Target, an EAL domain-containing protein from Xanthomonadaceae: MKRQPSMALAVVPVFQPVIDLLNGEALYFEALARSTSKRSHGELLSFAETYGFIELVDLAMLDQATEFLARSPGIRIGVNASVSTIERNCGPLVAAVFMHLQEADRLVVEITESIAVTNPRVVHSFIAGVRAAGAKVAFDDFGDGCFSFEDIVRFNPDIVKLAGVMLGRRSEYSRDISRVLALAEGQGFIVVAENIDTEEKRQACIDMGIRYGQGFLLGELASTPIRTTAPASLDTRRDTRVSVKS

Starting nanobody: EVQLVESGGGLVQAGDSLRLSCTASGRTSSIALMAWFRQAPGKEREFVSVIYLLSGSTDYADSVRGRFSISADSAKNTVYLQMNSLKPEDTAVYYCAVVRMEKDYERRAWIFDLHWGQGTQVTVSS

This is the structural model for those sequences.
């Protein structure tokens, strides 16, 4: 019987900007994992989940993000944390955020989910923990993943990222998009549209009232987080100094 | 550079217990987790259980949750799998795996090394 050969992977970040569509400034840069095997971010994460080390990839990406933040004042970086990492073993990730308190208020933790939330108390504790250090929380891939509208209300994220399929099929998803925007107004979170790869999509976001976007039209993946302008505040649509919690 | 030696497999009856062990030797610094996988004839290798050495956290596949228990002696670089209430569908070759996690400052990268044992046969007859 043949078994999988031993494997060594070098994991490095690449960065994709999240852009204010009205002024072109980067809100933050999402760190995406790449390996020497040239696997895409999704392929690397799927491999790590299959072999049980996705939590270590999340930790490695956080470590690399904080190194870039330390060298590059004035930028924000988003790192991914899967629901499986959070529900299985979130302690090391929260501890790592606290080890980097000087950089933590420029971190965005993007919660990703290929599985539904099964333990909301653990997810609440994780969110509270990273926020206590000053980090912001985003829900990734809303509309294509497992996050529901109830999850937005229950967990009250700082950012909700709309899956590319919602923007690409926006006439079909118009009611759901309107509902997310209404929740954003009521709860005070930022909405980001993913997969903006054409000017038509960019203009459609603006027409629908979606101010922030991500996609190849707005910026290619880069090995360093390249700042084009001063970062905007992550507080609700207006901002200034945000006091810590509540 | 890392060798894994599994033991404890064998032939047992349904309802019996077995205890597998796996010891890592060689370049064992920075082992971050130890895990068990299994492969039944004609099937893909599947996850069974994992233990994260720093936190002590554990997880299990749904098919074994409540019946199997993973533990580690990190000072000995050894992981154990206690398998209770064995069923014929647990018949498989059980593989030990480790993941080492090491920072490469020159490449500005994290290196993940995945190593597999040779496997130990578990056969559960009805």
């Amino acid at each position: 019987m043949k078994r999988q050969p031993s494997m060594a992977l070098a994991v490095v970040p690449v960065f994709q900007p999240v852009i204010d569509l009205l002024n072109g400034e980067a809100l933050y840069f999402e760190a995406l994992a790449r390996s020497t095997s040239k696997r895409s971010h999704g392929e690397l994460l799927s491999f790590a989940e299959t072999y049980g080390f996705i939590e270590l990839v999340d930790l490695a990406m956080l470590d690399q993000a904080t190194e870039f933040l330390a060298r590059s004042p004035g930028i924000r970086i988003g790192v991914n944390a899967s629901v499986s990492t959070i529900e299985r073993n979130c302690g090391p990730l929260v501890a790592a955020v606290f080890m980097h308190l000087q950089e933590a208020d420029r971190l965005v933790v993007e919660i990703t989910e290929s599985i539904a939330v099964t333990n909301p108390r653990v997810v609440h504790s994780f969110i509270a923990g990273v926020r206590a250090a000053g980090a912001k929380v985003a829900f990734d891939d809303f509309g294509d993943g497992c996050f529901s509208f109830e999850d937005i209300v229950r967990f009250n994220p700082d950012i909700v990222k709309l899956a590319g399929v919602m923007l690409g099929r926006r006439s079909e998803y118009s009611r759901d998009i309107s509902r997310v925007l209404a929740l954003a107004e009521g709860q005070g979170f930022i909405v980001v549209a993913e997969n903006i790869d054409t000017e038509e999509k960019r203009q459609a976001c603006i027409d629908m009232g979606i101010r922030y976007g991500q996609g190849f039209l707005l910026g290619e993946l880069a090995s360093t987080p390249i700042r084009t302008t001063a970062p905007a505040s992550l507080d609700t649509r207006r901002d200034t100094r945000v006091s810590v919690k509540s | 550079e890392v060798q894994l030696v599994e033991s404890g497999g064998g032939l047992v009856q349904a309802g019996d217990s077995l205890r597998l062990s796996c010891t890592a030797s060689g370049r064992t610094s920075s082992i971050a987790l130890m895990a068990w996988f299994r492969q039944a004839p004609g099937k893909e290798r599947e996850f069974v259980s994992v233990i994260y050495l720093l936190s002590g956290s554990t997880d299990y596949a749904d098919s074994v949750r409540g019946r199997f228990s993973i533990s580690a002696d990190s000072a000995k670089n050894t992981v154990y799998l206690q398998m209770n209430s064995l069923k014929p569908e647990d018949t498989a070759v059980y593989y030990c795996a480790v993941v080492r996690m090491e920072k490469d400052y020159e490449r500005r990268a994290w290196i993940f090394d995945l190593h597999w044992g040779q496997g130990t046969q578990v056969t559960v007859s009805s």

The site is a group of target helices beside an exposed strand. Binder CDR3 runs along that strand, with W110, L112's starting counterpart F112, and L114 pairing backbone to backbone with target V11, L9 and M7. Next door, target F53, L56, V57 and A60 form a hydrophobic patch that CDR1 and CDR3 cover. The rim is polar: CDR2 faces target E55, R88 and N89, while CDR3 reaches target D63 and E67. Numbering is sequential along each chain and follows no antibody scheme. All structures and outcomes here are computed, and none has been confirmed by experiment.

The starting nanobody is the first template, the running best on which each variant is built and against which it is judged. V99I enlarges a CDR3 valine that rests on target F53 and L56. Predicted binding is essentially unchanged. Isoleucine touches the same residues, so the extra methyl group seems to fit without adding much. The template keeps its valine.

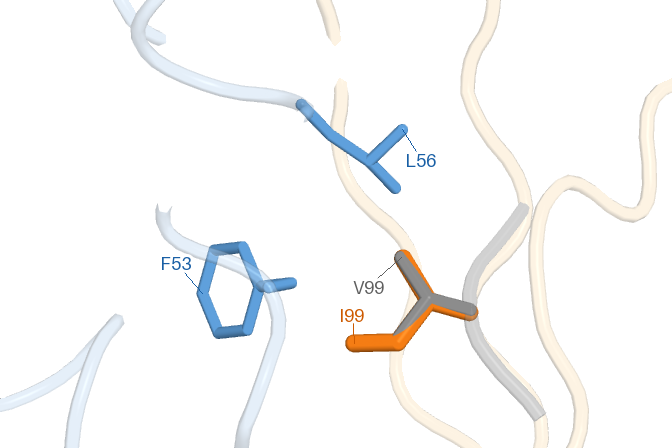
Binder edit V99I beside target F53 and L56, with the old side chain in gray, the new one in orange and target residues in blue. Throughout, dashed lines are the polar contacts of just the one model drawn; the text goes by what most predictions agree on, which may be fewer bonds.

The next variant combines V99Y, at that same spot over target F53 and L56, with K103D, which replaces a CDR3 lysine salt-bridged to target D63 and E67. The pair is predicted to weaken binding severely and is dropped. No reliable pose emerges, so there are no new contacts to read. Tyrosine may be too bulky, and aspartate would probably repel the target's acids, but the effects cannot be separated.

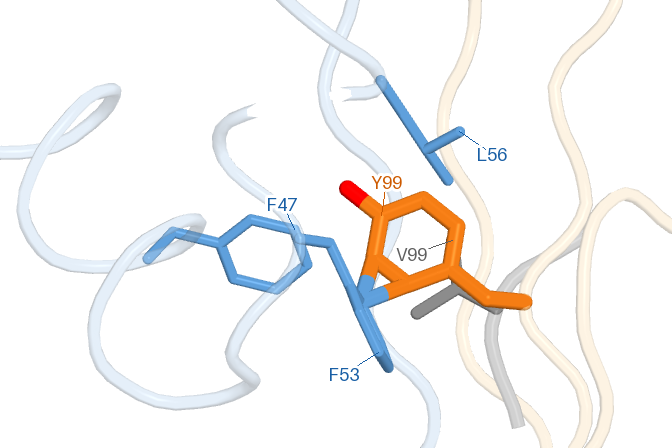
Binder edit V99Y with target F47, F53 and L56.

In CDR2, S57T adds a methyl group to a serine that lies against target N89 and hydrogen-bonds to it. This makes no real difference to predicted binding, and serine stays. Threonine keeps the same interactions, presumably because it offers the same hydroxyl.

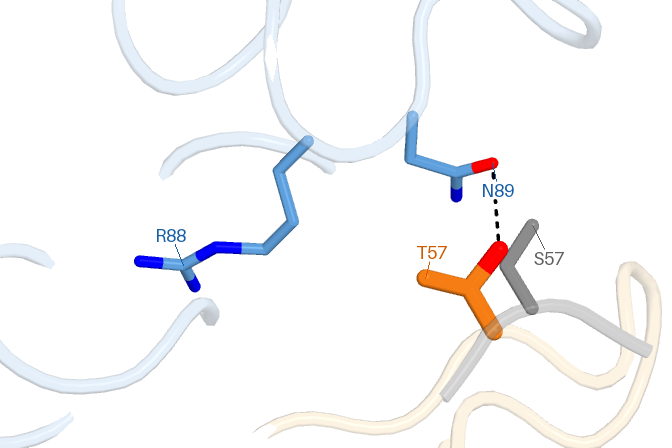
Binder edit S57T with target R88 and N89.

Y52R and F112L come together. In CDR2, Y52 hydrogen-bonds to target E55, R88 and the backbone of G52; in CDR3, F112 pairs with target L9 and sets its ring against V11, L56, V57 and A60. The variant is predicted to strengthen binding, and both edits enter the template. R52 keeps the bond to G52 and forms a salt bridge with E55, although it sits near the positive R88. L112 preserves the strand pairing and touches L9, V11 and L56, while binder S57 loses its hydrogen bond to N89. The new charge pair is a plausible source of the gain, as is an easier fit for leucine, but neither edit is tested alone.

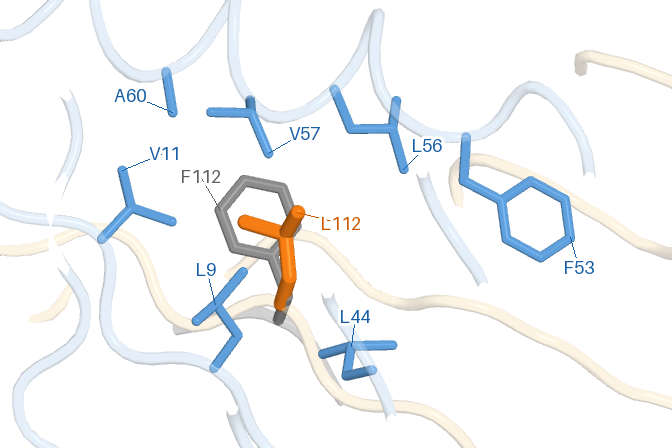
Binder edit F112L among target L9, V11, F53, L56, V57 and A60.

L33P changes a CDR1 leucine lying on target F53 and L56, and its partner D59S removes a CDR2 aspartate salt-bridged to target R88. Modelled binding weakens, so the template stands. Proline only grazes target G52, E55 and L56, and serine hardly reaches R88. Binder A32 also leaves L56, and binder L114 loses its backbone bond to M7. Uncovering the hydrophobic patch is a likely cost, though the serine may contribute.

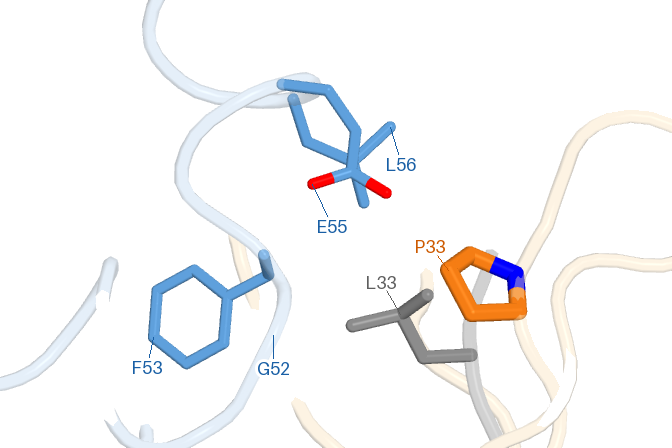
Binder edit L33P with target G52, F53, E55 and L56.

R52Q neutralizes the arginine paired with target E55, while L114V shortens a CDR3 leucine that contacts target M7, L44 and F47. Together they are predicted to weaken binding, and neither is kept. Glutamine offers E55 a hydrogen bond in place of the salt bridge. Valine holds the backbone bond to M7, but its side chain reaches only F47. Lost charge pairing, thinner packing or both could be responsible.

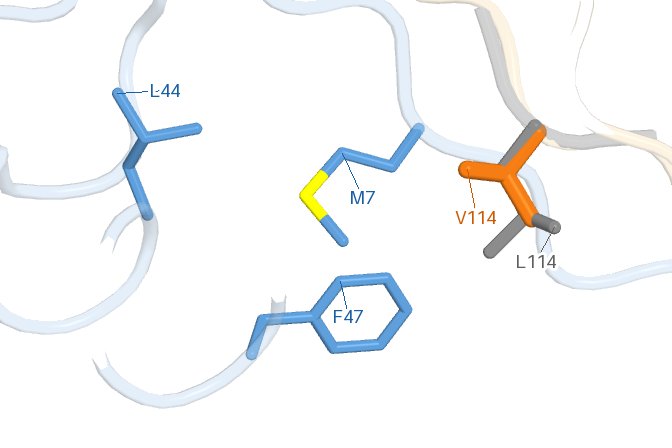
Binder edit L114V with target M7, L44 and F47.

Back in CDR1, A32R puts a long, charged side chain where an alanine touches target L56. The prediction is stronger binding, and R32 joins the template. Arginine still leans on L56 and finds no salt bridge. Elsewhere, binder D113 now meets target A8, and the side chain of binder L114 trades target M7 for Y51. A small resettling of the interface may be involved, but the local contacts do not explain the gain.

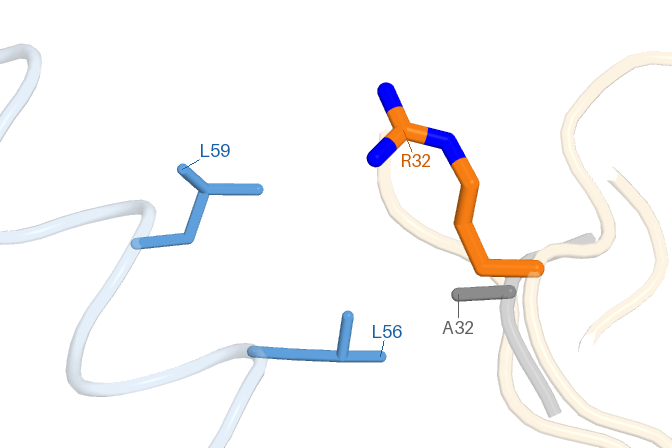
Binder edit A32R with target L56 and L59.

D59N turns the CDR2 aspartate that pairs with target R88 into a neutral amide. The edit is predicted to strengthen binding and is carried forward. Asparagine lies against R88 without the salt bridge, and binder R52 is again close to that like charge. Simple electrostatics would suggest a loss, so the reason is uncertain. Perhaps an amide costs less to strip of water while still reaching R88, which the earlier serine scarcely does.

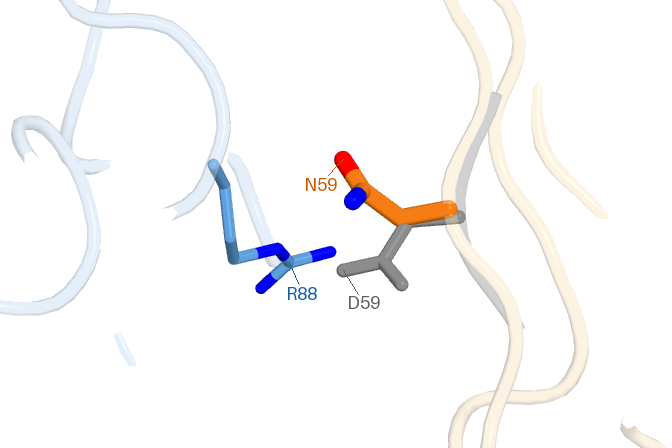
Binder edit D59N with target R88.

R108K alters a CDR3 arginine that sits near another positive charge, target R71. Computed binding stays about level, and the template is retained. Lysine only brushes target V12 and Q64, which suggests that the proximity to R71 costs little and that neither side chain contributes much.

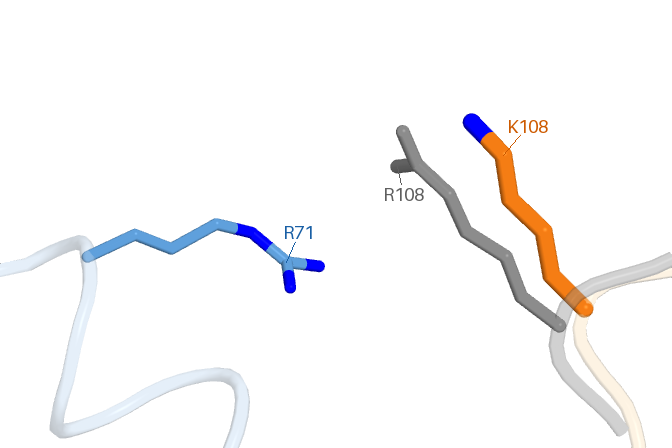
Binder edit R108K with target R71.

One residue earlier, R107K replaces an arginine hydrogen-bonded to target T36. There is no appreciable change in predicted binding, so arginine remains. Lysine makes no consistent contact with the target, implying that the bond to T36 is dispensable, as polar contacts competing with water often are.

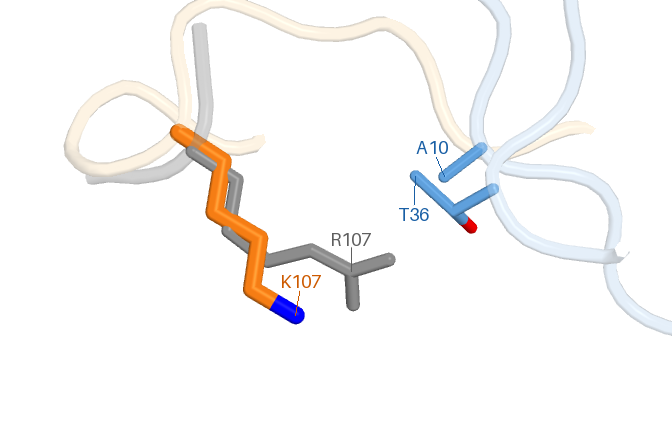
Binder edit R107K with target A10 and T36.

V99D places a carboxylate where the CDR3 valine covers target F53 and L56. This edit is predicted to weaken binding sharply and is discarded. Aspartate still touches L56 but loses F53. Contacts shift further away too: binder R32 comes off L56 and binder L114 loses its backbone bond to M7, although binder S55 gains a hydrogen bond to the backbone of target R88. The likely problem is a charge pressed against a nonpolar surface, giving up water with no partner to compensate.

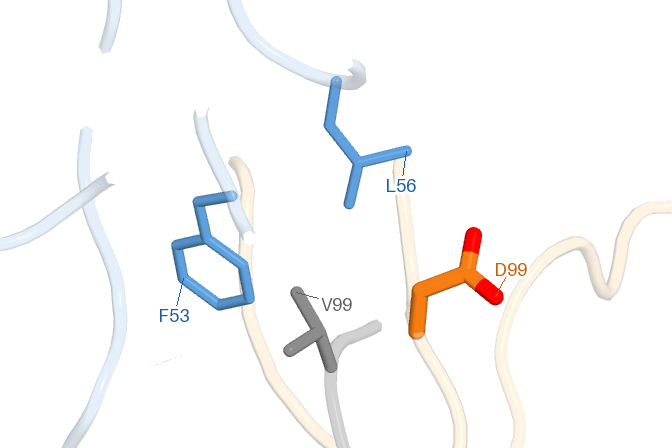
Binder edit V99D with target F53 and L56.

R52D reverses the charge of the arginine that bridges to target E55 and touches N89, and D113E lengthens a CDR3 aspartate resting on target A8. Predicted binding falls steeply, leaving the template as it is. D52 hydrogen-bonds to N89 but now sits close to the negative E55, whereas E113 still rests on A8. Repulsion at position 52 is the likelier cause and fits the earlier variants there, although all of them carry a second edit.

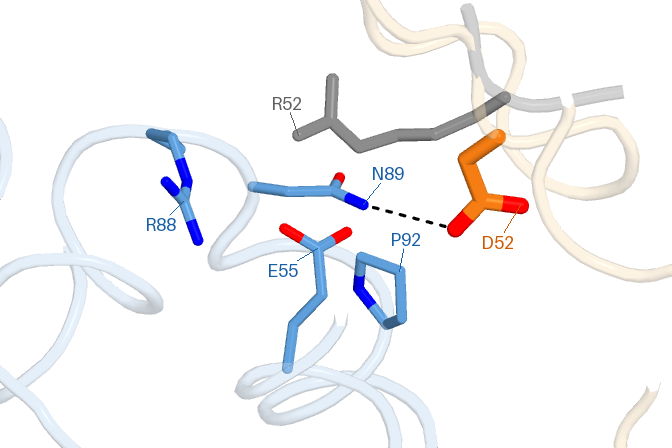
Binder edit R52D with target E55, R88, N89 and P92.

L112F and L114F put aromatic rings on the CDR3 strand, where L112 contacts target V11, F53, L56 and V57, and L114 contacts target F47 and Y51. The combination is predicted to weaken binding and is set aside. The backbone pairing survives, F112 adds target A60, and F114 adds F53. Touching more of the target evidently need not mean fitting it better, and one or both rings may crowd the site.

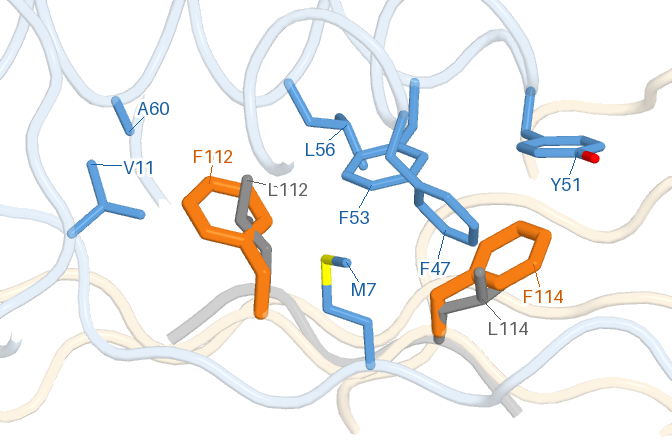
Binder edits L112F and L114F with target M7, V11, F47, Y51, F53, L56 and A60.

L114F alone replaces the leucine against target F47 and Y51 while leaving L112 in place. Binding is again predicted to weaken, and leucine stays. The ring touches target Y51 and F53 but loses F47, the backbone bond to M7 holds, and binder framework residue R45 parts from target Q4. Phenylalanine seems to be a poorer shape for this spot. It could account for the preceding result, so the preference at position 112 remains unresolved.

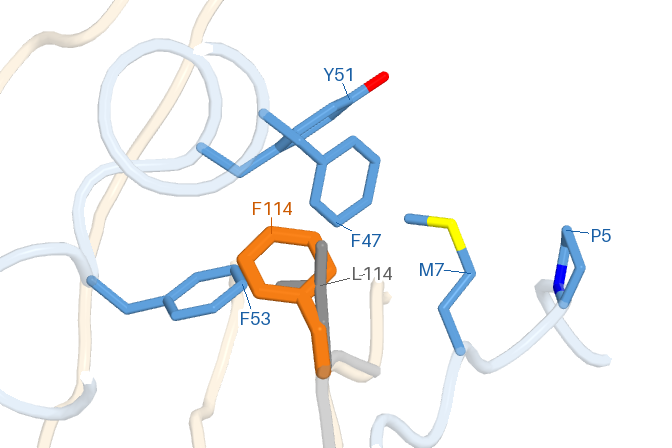
Binder edit L114F with target P5, M7, F47, Y51 and F53.

K103R exchanges one positive side chain for another at the CDR3 position salt-bridged to target D63 and E67. Predicted binding is much the same, and the template keeps lysine. Arginine pairs only with E67, suggesting that a positive charge near these acids can serve in more than one arrangement.

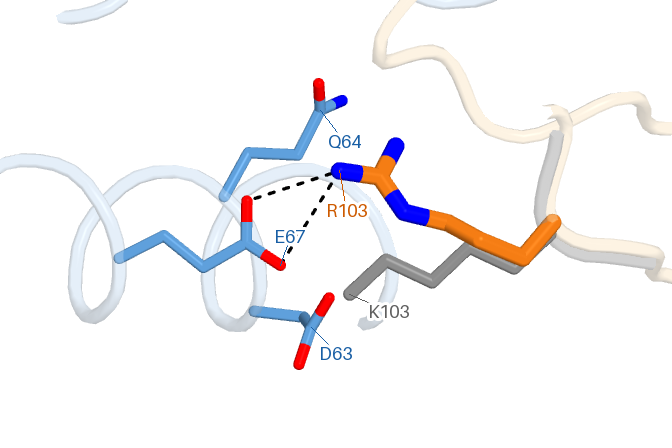
Binder edit K103R with target D63, Q64 and E67.

The best design overall carries A32R, Y52R, D59N and F112L. It is predicted to bind far more strongly than the starting nanobody, and its interface is modelled with confidence.

Final sequence: EVQLVESGGGLVQAGDSLRLSCTASGRTSSIRLMAWFRQAPGKEREFVSVIRLLSGSTNYADSVRGRFSISADSAKNTVYLQMNSLKPEDTAVYYCAVVRMEKDYERRAWILDLHWGQGTQVTVSS

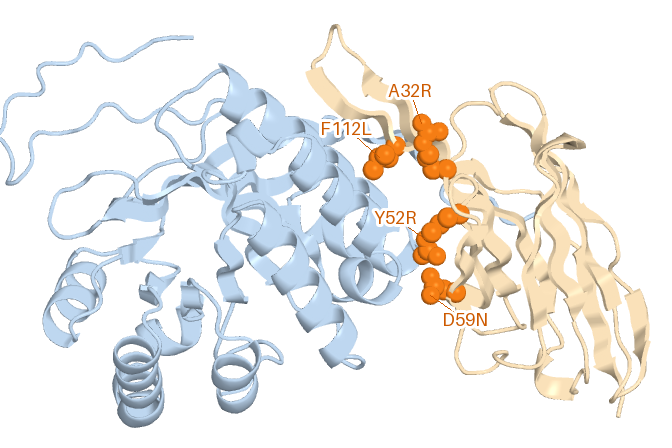
The whole final complex, with the target in pale blue, the binder in pale orange and the side chains that differ from the start as orange spheres.

For this target, the predictions favor a binder that pairs with the exposed strand and covers the neighboring patch with well-fitting nonpolar side chains. Binder W110, L112 and L114 provide the pairing, and L33, V99, M101 and L112 cover the surface around target F53 and L56. Framework F37 and W116 rest on target Y51, though they, like W110 and M101, are never varied. Position 99 suits valine or isoleucine, and position 114 does best with leucine.

At the rim, the favored designs place arginine at binder position 52 against target E55, and lysine or arginine at 103 near target D63 and E67. Binder R32 and N59 each improve predicted binding for less obvious reasons, while 57, 107 and 108 tolerate conservative swaps. The clearest things to avoid are aspartate at 99 and phenylalanine at 114. On the evidence of paired edits only, the predictions also disfavor acids at 52 or 103, glutamine at 52, tyrosine at 99, valine at 114, and proline at 33 together with serine at 59.